# Binding the aromatic loop and neighbouring helix of a phage protein

A loop phenylalanine, with a tyrosine right beside it, was the most distinctive residue of this site on a phage protein from the Terrabacteria group. The binder was a 94-residue helical minibinder. All structures were computed, and every effect on binding came from a calculated interface score rather than an experiment.

Target sequence, possibly one domain of the protein: MLTLIKLKEDEQVIIYEYIPEDDISNGKGSVTFNKKDAEVIDFSLSEIENEEYFMLYRNKSFSVVRDFIEKQEFPENYKIAWY

Starting binder: SHKKLKGLTAEKILEFLDIIYRATLGRAKAAGKKSGVLEALEAYPQLQKMVIDLSAKAKSVGEKVKILERVVELWAKQFPGFPAYAYYEAFVNQ

Here is the predicted structure of the unmutated complex.
Amino acid sequence: MLTLIKLKEDEQVIIYEYIPEDDISNGKGSVTFNKKDAEVIDFSLSEIENEEYFMLYRNKSFSVVRDFIEKQEFPENYKIAWY
Amino acid sequence: SHKKLKGLTAEKILEFLDIIYRATLGRAKAAGKKSGVLEALEAYPQLQKMVIDLSAKAKSVGEKVKILERVVELWAKQFPGFPAYAYYEAFVNQ
């Protein structure tokens, strides 16, 4: 489970926070993108990813926000479930 | 039994990772999916480092098998449309 919440949007920048496993005790992360070229400007890892080799939730958040930019649709909230 | 997993080494785990990486990357390129290409390029070095560092600490073949299983699990989660477990089965049945 992963929830993205829009923190800020203007003409040039989009910022989402992400909540690993929908549990805020895991620490929230964030991702910041340039809306024009879909490049990552910055990110902040969740607490549970801080010492991990594979940043599963950040990496998935990148994929999701890249899709948002491609579609030019920026929902306030978005959920992802894994099987 | 896991006879084909006996004597598993870090080199063999890295070989498996390279196989699924190249297959995933190729499928993304063929589909024209720039985001899929970037996802594979980002995931590969993270898992490569994981395999190297964890295998250096592993004290048994059993611990290395757990590293391989973790690679499969993480790849399947990152790339749900890619048949990572089918590649795993083919690899261990050689």
């Amino acid at each position: 489970m992963l929830t993205l919440i829009k923190l800020k949007e203007d003409e040039q920048v989009i910022i989402y926070e992400y909540i690993p496993e929908d549990d805020i005790s895991n620490g929230k992360g964030s991702v910041t993108f340039n809306k024009k070229d879909a490049e990552v400007i910055d990110f902040s890892l969740s607490e549970i990813e801080n010492e991990e080799y594979f940043m599963l939730y950040r990496n998935k958040s990148f994929s999701v926000v890249r899709d948002f930019i491609e579609k030019q649709e920026f929902p306030e909230n978005y959920k992802i479930a894994w099987y | 039994s896991h006879k084909k997993l006996k004597g598993l080494t870090a080199e063999k785990i890295l070989e498996f990772l390279d196989i699924i990486y190249r297959a995933t990357l190729g499928r993304a390129k063929a589909a024209g999916k720039k985001s899929g290409v970037l996802e594979a390029l980002e995931a590969y070095p993270q898992l490569q480092k994981m395999v190297i560092d964890l295998s250096a600490k592993a004290k048994s073949v059993g611990e290395k098998v757990k590293i391989l299983e973790r690679v499969v699990e993480l790849w399947a989660k990152q790339f749900p449309g890619f048949p990572a477990y089918a590649y795993y089965e083919a690899f261990v049945n050689q």

The binder's third and fourth helices gathered around the target's Phe54. The third also ran past the target's Tyr53 and along a helical surface bearing Asn59, Ser63 and Arg66. Each trial applied swaps to the incumbent, the best design up to that point.

## The aromatic loop and the Arg66 side

Trial 1, K49Q+L74I, changed the binder's Lys49, which lay against the target's Tyr53, and Leu74, which touched the target's Phe54. The variant came out far behind in the prediction, with no reliable placement on the target. Glutamine offers a shorter hydrocarbon stretch than lysine, and isoleucine branches closer to the backbone than leucine, so either ring may have lost some cover.

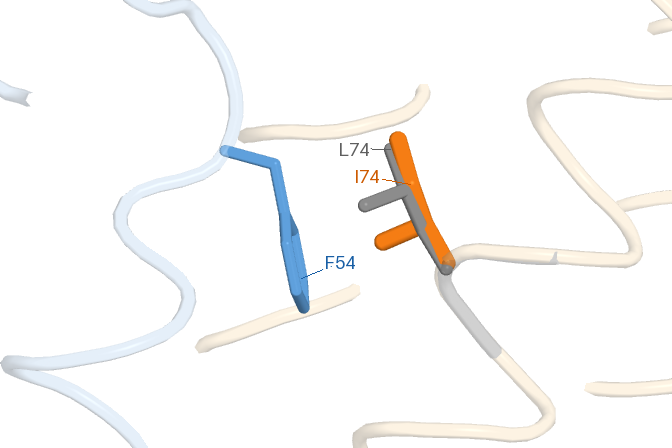
L74I near the target's Phe54, overlaid on the earlier pose, with the old side chain gray, the new one orange and target residues blue. These views use one predicted model apiece and draw its polar contacts as dashes; the discussion ignores those that don't recur across predictions.

In trial 2, I19R+E42D, the binder's Ile19 had no persistent target contact, whereas Glu42 formed a salt bridge with the target's Arg66. The result was a much poorer predicted binder whose position was uncertain. Aspartate keeps the charge but may have fallen short of Arg66. Replacing isoleucine with arginine could also have disturbed the binder's fold.

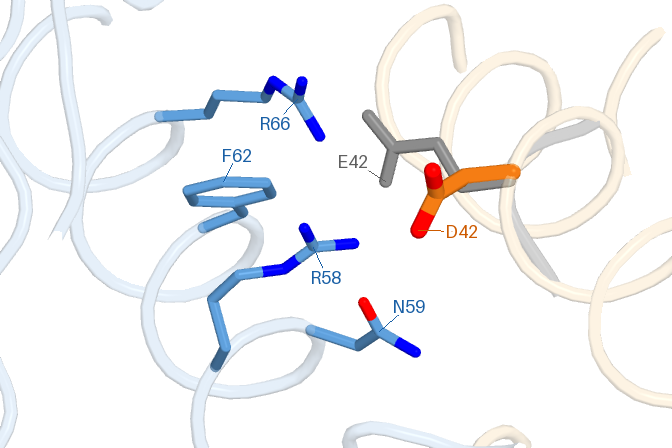
E42D overlaid on the earlier pose, with the target's Arg58, Asn59, Phe62 and Arg66.

Trial 3 brought L38K+Q46E. The binder's Leu38 rested on the target's Arg66, while Gln46 touched the target's Phe54 and hydrogen-bonded to Asn59 and the Met55 backbone. This design scored far below the incumbent and could not be placed with confidence. Glutamate lacks glutamine's hydrogen-bond donor, and lysine would put positive charge near Arg66, so both swaps were suspect.

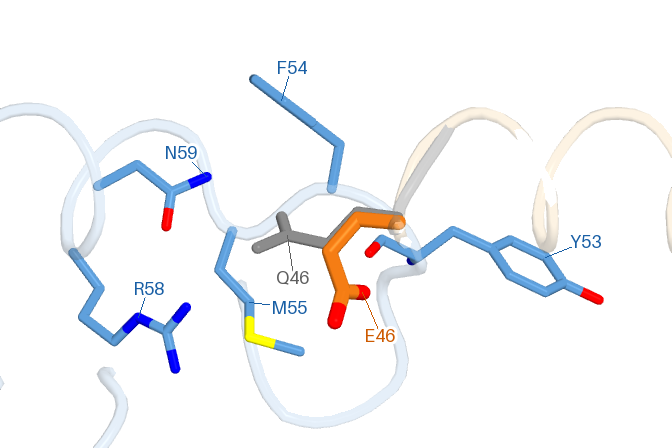
Q46E overlaid on the earlier pose, with the target's Tyr53, Phe54, Met55 and Asn59.

Trial 4, E42D+D53R, shortened the binder's salt-bridge partner for Arg66 and replaced its Asp53, which leaned on and hydrogen-bonded to the target's Tyr53. Binding was expected to be much weaker, and no dependable complex emerged. Arginine cannot accept a hydrogen bond as aspartate does. E42D had now featured in two setbacks, though never alone.

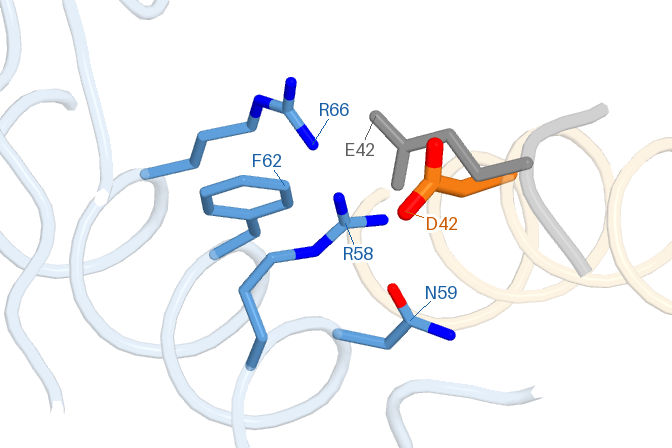
E42D with the target's Arg58, Asn59, Phe62 and Arg66.

## The binder's second helix

Trial 5, K12D+D18R, reversed the charges of binder residues Lys12 and Asp18, neither of which kept contact with the target. The pair came out ahead in the prediction and became part of the incumbent. The new side chains also stayed off the target, so contacts did not explain the gain. An indirect effect on the binder's helix or charge distribution was possible.

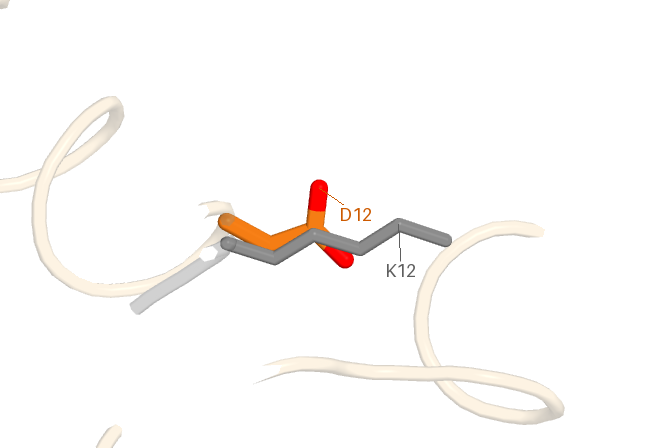
K12D, with no target residue near enough to draw.

## Around the target's helical surface

Trial 6, S35Y+A43F, enlarged the binder's loop residue Ser35, which hydrogen-bonded to the target's Asp67, and its third-helix Ala43, which touched the target's Phe54. The variant was a better predicted binder, and both swaps were kept.

Tyr35 gave up the Asp67 bond and lay against the target's Ala38 and Arg66, while Phe43 reached the target's Phe54, Asn59 and Phe62. The binder's Glu39 gained packing and a salt bridge with Arg66, and its Leu74 met the target's Leu56. Links from the binder's Glu39 and Gln78 to the target's Lys60 disappeared. The rings probably covered surface that the small residues had left open, although their separate contributions were unknown.

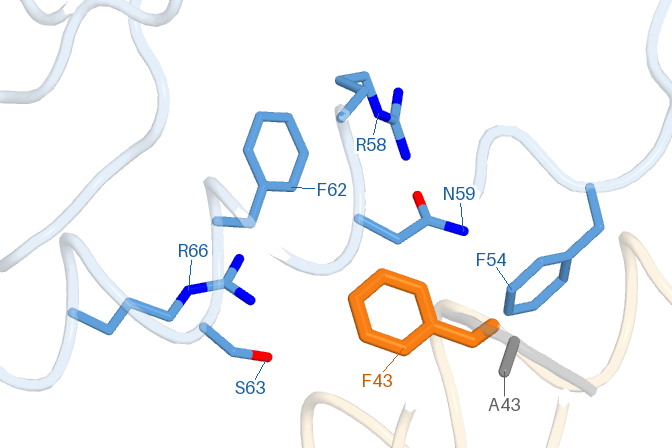
A43F among the target's Phe54, Asn59, Phe62, Ser63 and Arg66.

Trial 7, Y35F+M50K, removed the hydroxyl from the binder's Tyr35, beside the target's Ala38 and Arg66, and replaced Met50, which rested on the target's Tyr53. The design was far inferior by the score, with no trustworthy binding position. Tyr35 had shown no hydrogen bond to the target, so placing a charge at methionine's packing site seemed the likelier cost, though this was not isolated.

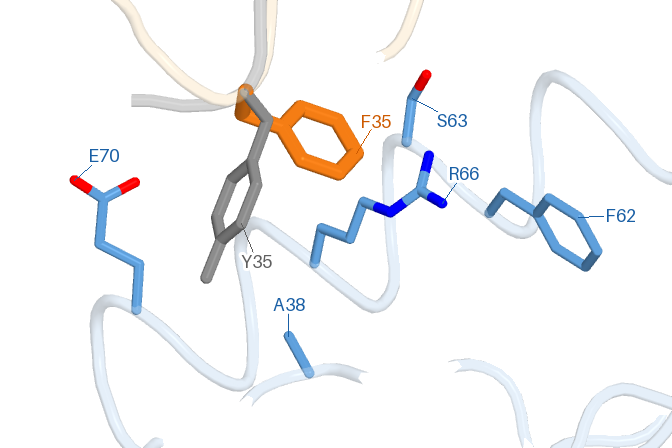
Y35F overlaid on the earlier pose, with the target's Ala38, Phe62, Arg66 and Glu70.

Trial 8, E42Y+F43M, altered the binder's Glu42, paired with the target's Arg66, and Phe43, set against the target's Phe54, Asn59 and Phe62. It fell far behind in the prediction, and its docking was unresolved. Tyrosine cannot form the salt bridge, and flexible methionine may have fitted the aromatic surroundings less well than a flat ring.

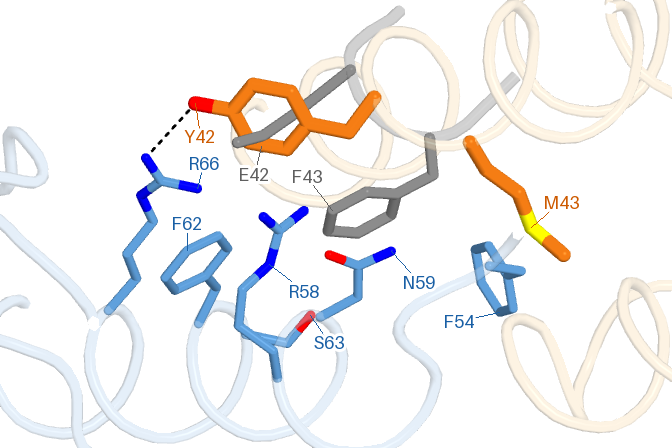
E42Y+F43M with the target's Phe54, Asn59, Phe62 and Arg66.

In trial 9, E39Y+Q46N, both binder positions held polar links. Glu39 hydrogen-bonded to the target's Ser63 and paired with Arg66; Gln46 touched the target's Phe54 and Met55 and bonded to Asn59 and the Met55 backbone. A much weaker binder was expected, and the model settled on no convincing arrangement. Tyrosine removed a negative charge, while asparagine kept the amide but may have been too short to span its partners.

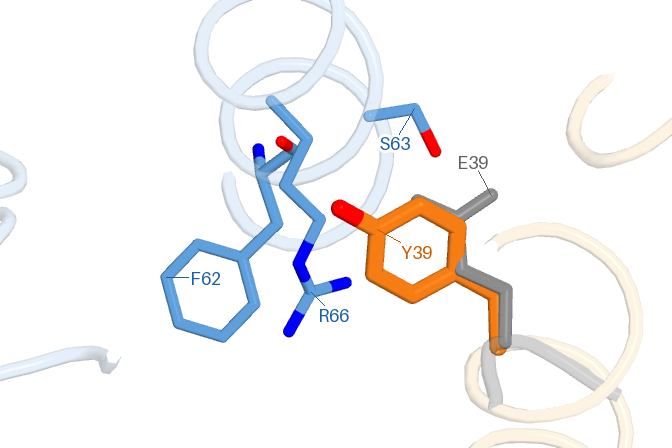
E39Y overlaid on the earlier pose, with the target's Phe62, Ser63 and Arg66.

Trial 10, Y35W+M50F, put bulkier groups at the binder's Tyr35, on the target's Ala38 and Arg66, and Met50, on the target's Tyr53. The variant scored far below the incumbent and lacked a credible bound position. Taken with trial 7, this suggested a need for particular shapes at one or both sites, but the two positions had changed together each time.

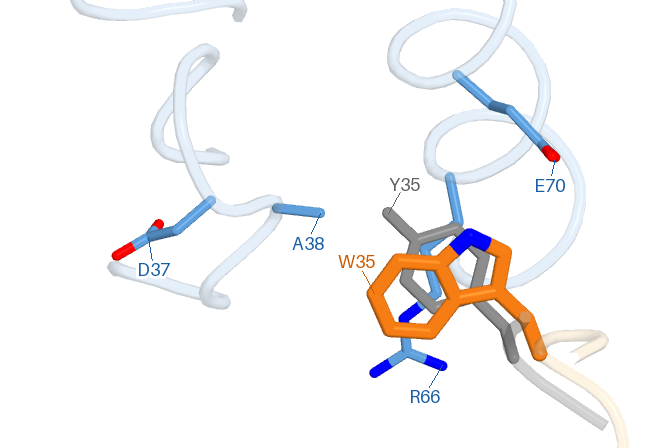
Y35W overlaid on the earlier pose, with the target's Asp37, Ala38, Arg66 and Glu70.

## Along the binder's third and fourth helices

Trial 11, L38I+L74E, changed the binder's Leu38, by then only grazing the target's Arg66, and Leu74, which nestled against the target's Phe54 and Leu56. This was a far poorer predicted binder, with no reliable complex. A carboxylate against those nonpolar residues was the more plausible cause, since taking a charge out of water is costly.

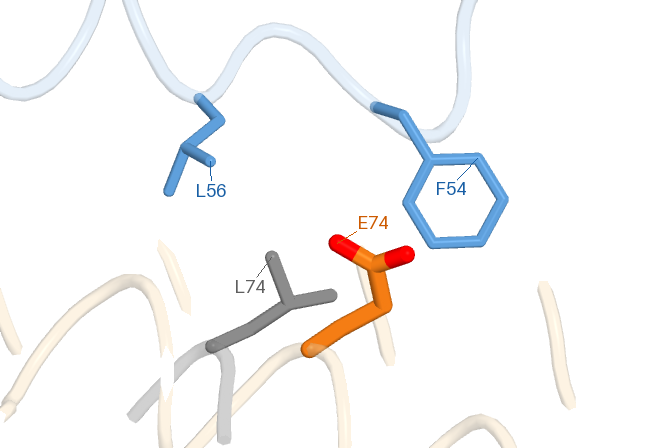
L74E beside the target's Phe54 and Leu56.

Trial 12, L41K+I52E, put charges at the binder's Leu41 and Ile52, third-helix residues without lasting target contacts. The design proved superior by the score and took over as incumbent. Neither new residue engaged the target steadily, but the binder's Glu42 now also touched the target's Phe62. Charged side chains may have suited these positions better and subtly adjusted the helix, though the contacts offered only a partial explanation.

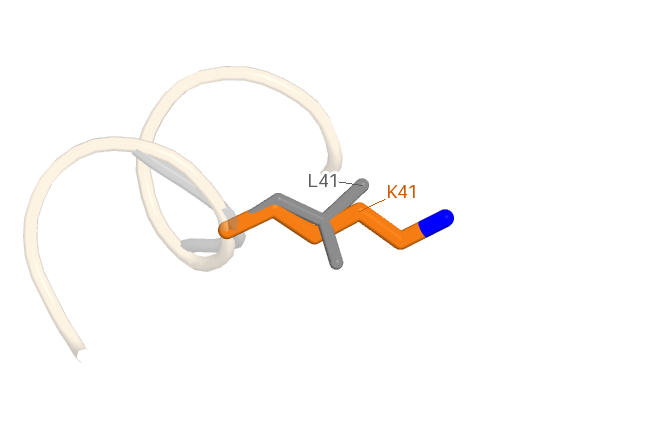
L41K, with no target residue within drawing range.

Trial 13, F43R+L54H, replaced the binder's Phe43, against the target's Phe54, Asn59 and Phe62, and the binder's Leu54, against the target's Tyr53. The prediction put it far behind and left its placement in doubt. Both swaps made nonpolar contacts more polar, and arginine might also have been repelled by the target's nearby Arg58 and Arg66.

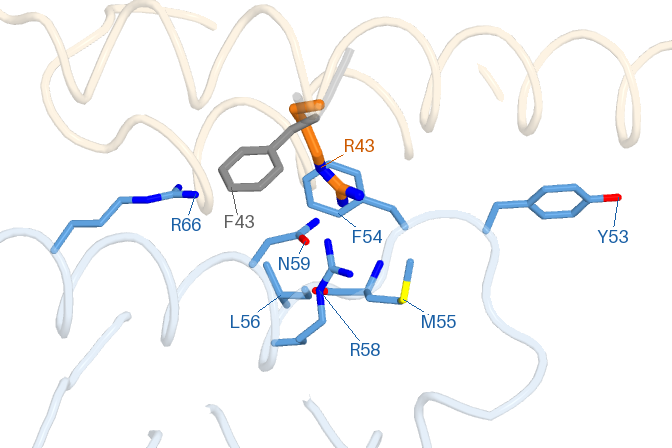
F43R overlaid on the earlier pose, with the target's Phe54, Arg58, Asn59 and Arg66.

Trial 14, K49L+L74I, returned to the binder's Lys49, on the target's Tyr53, and Leu74, on the target's Phe54 and Leu56. It scored below the incumbent, a clear but more moderate loss. Leu49 still touched Tyr53 and Ile74 still touched Phe54, but the Leu56 contact vanished, as did one between the binder's Lys34 and the target's Glu70. Isoleucine's shape probably covered this patch less well. Trial 1 had cost more, but both the accompanying swap and the parent design differed.

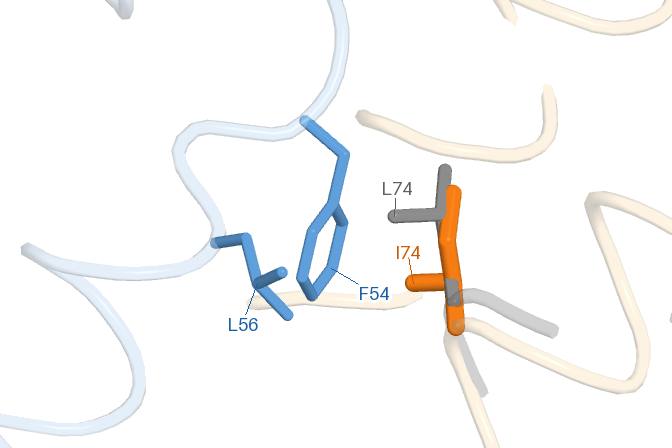
L74I with the target's Phe54 and Leu56.

Trial 15, E42I+F43M, changed the binder's Glu42, which touched the target's Phe62 and paired with Arg66, and Phe43, which met the target's Phe54, Asn59 and Phe62. The variant was expected to bind much more weakly, and its orientation was undetermined. As in trial 8, an acid and a ring were lost together, so either could have been responsible.

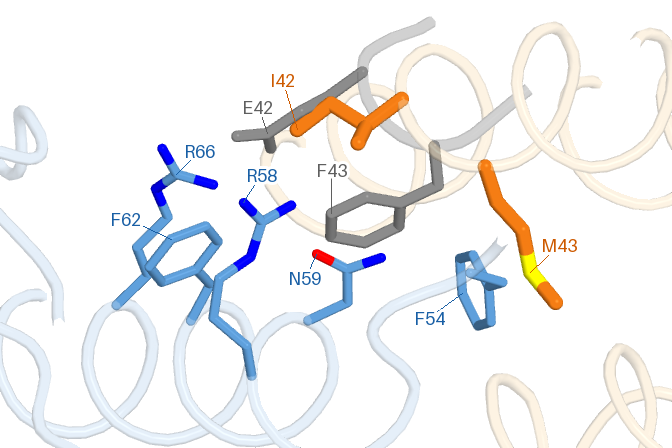
E42I+F43M with the target's Phe54, Asn59, Phe62 and Arg66.

Trial 16, L54W+L74P, replaced the binder's Leu54, on the target's Tyr53, and Leu74, on the target's Phe54 and Leu56. By the score it was greatly inferior, and no believable complex formed. Proline probably disrupted the fourth helix as well as removing leucine's packing, while tryptophan may have crowded Tyr53.

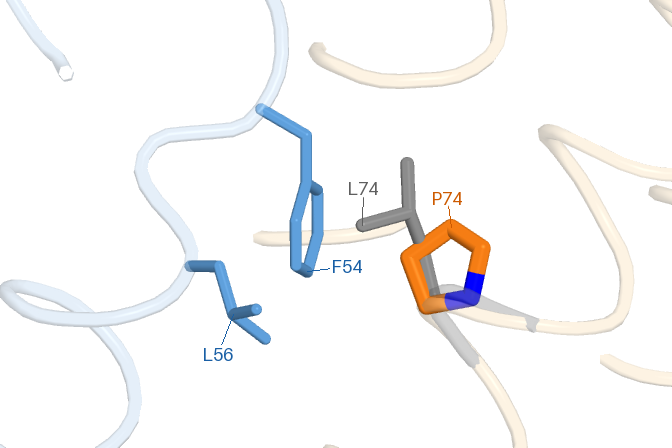
L74P overlaid on the earlier pose, with the target's Phe54 and Leu56.

## The resulting complex

The best design came from trial 12 and carried K12D+D18R+S35Y+L41K+A43F+I52E. It was a far better predicted binder than the start, with a confidently modelled interface.

Final binder: SHKKLKGLTAEDILEFLRIIYRATLGRAKAAGKKYGVLEAKEFYPQLQKMVEDLSAKAKSVGEKVKILERVVELWAKQFPGFPAYAYYEAFVNQ

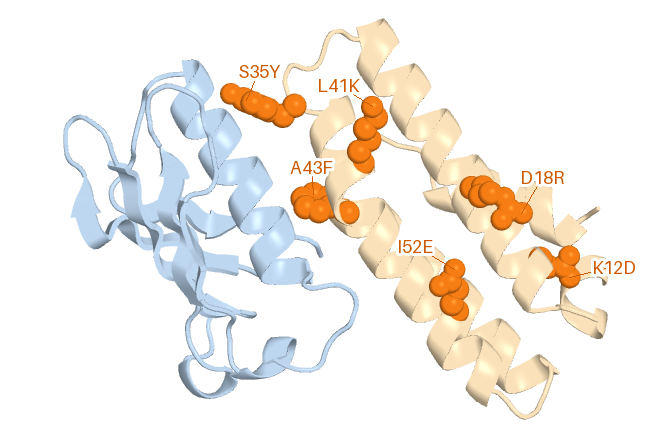
The final complex, with the target pale blue, the binder pale orange and side chains that differ from the start as orange spheres.

## What the target wanted

The predictions favored close, largely nonpolar cover for the target's aromatic loop. The binder's Phe43, Leu47, Leu74 and Gln78 surrounded the target's Phe54, with Phe43 extending to Phe62 and Leu74 to Leu56. The binder's Lys49, Met50, Asp53 and Leu54 enclosed the target's Tyr53, and its Lys77 met the target's Leu56 and Trp82.

Along the target's helix, the predictions favored polar groups with enough reach: binder glutamates at 39 and 42 for Arg66, and glutamine at 46 for Asn59 and the adjoining Met55 backbone. A binder tyrosine at 35 covered the target's Ala38 and Arg66. Away from the interface, they favored the charged pairs at binder positions 12 and 18 and at 41 and 52, for less evident reasons.

The changes to avoid, by the same predictions, were shortening or neutralizing the polar anchors, adding charge at binder positions 43, 50 or 74, further enlarging 35, 50 or 54, and placing proline in the fourth helix. Even conservative swaps appeared in the poorer designs. Since all swaps came in pairs, the evidence for each single position remained an inference.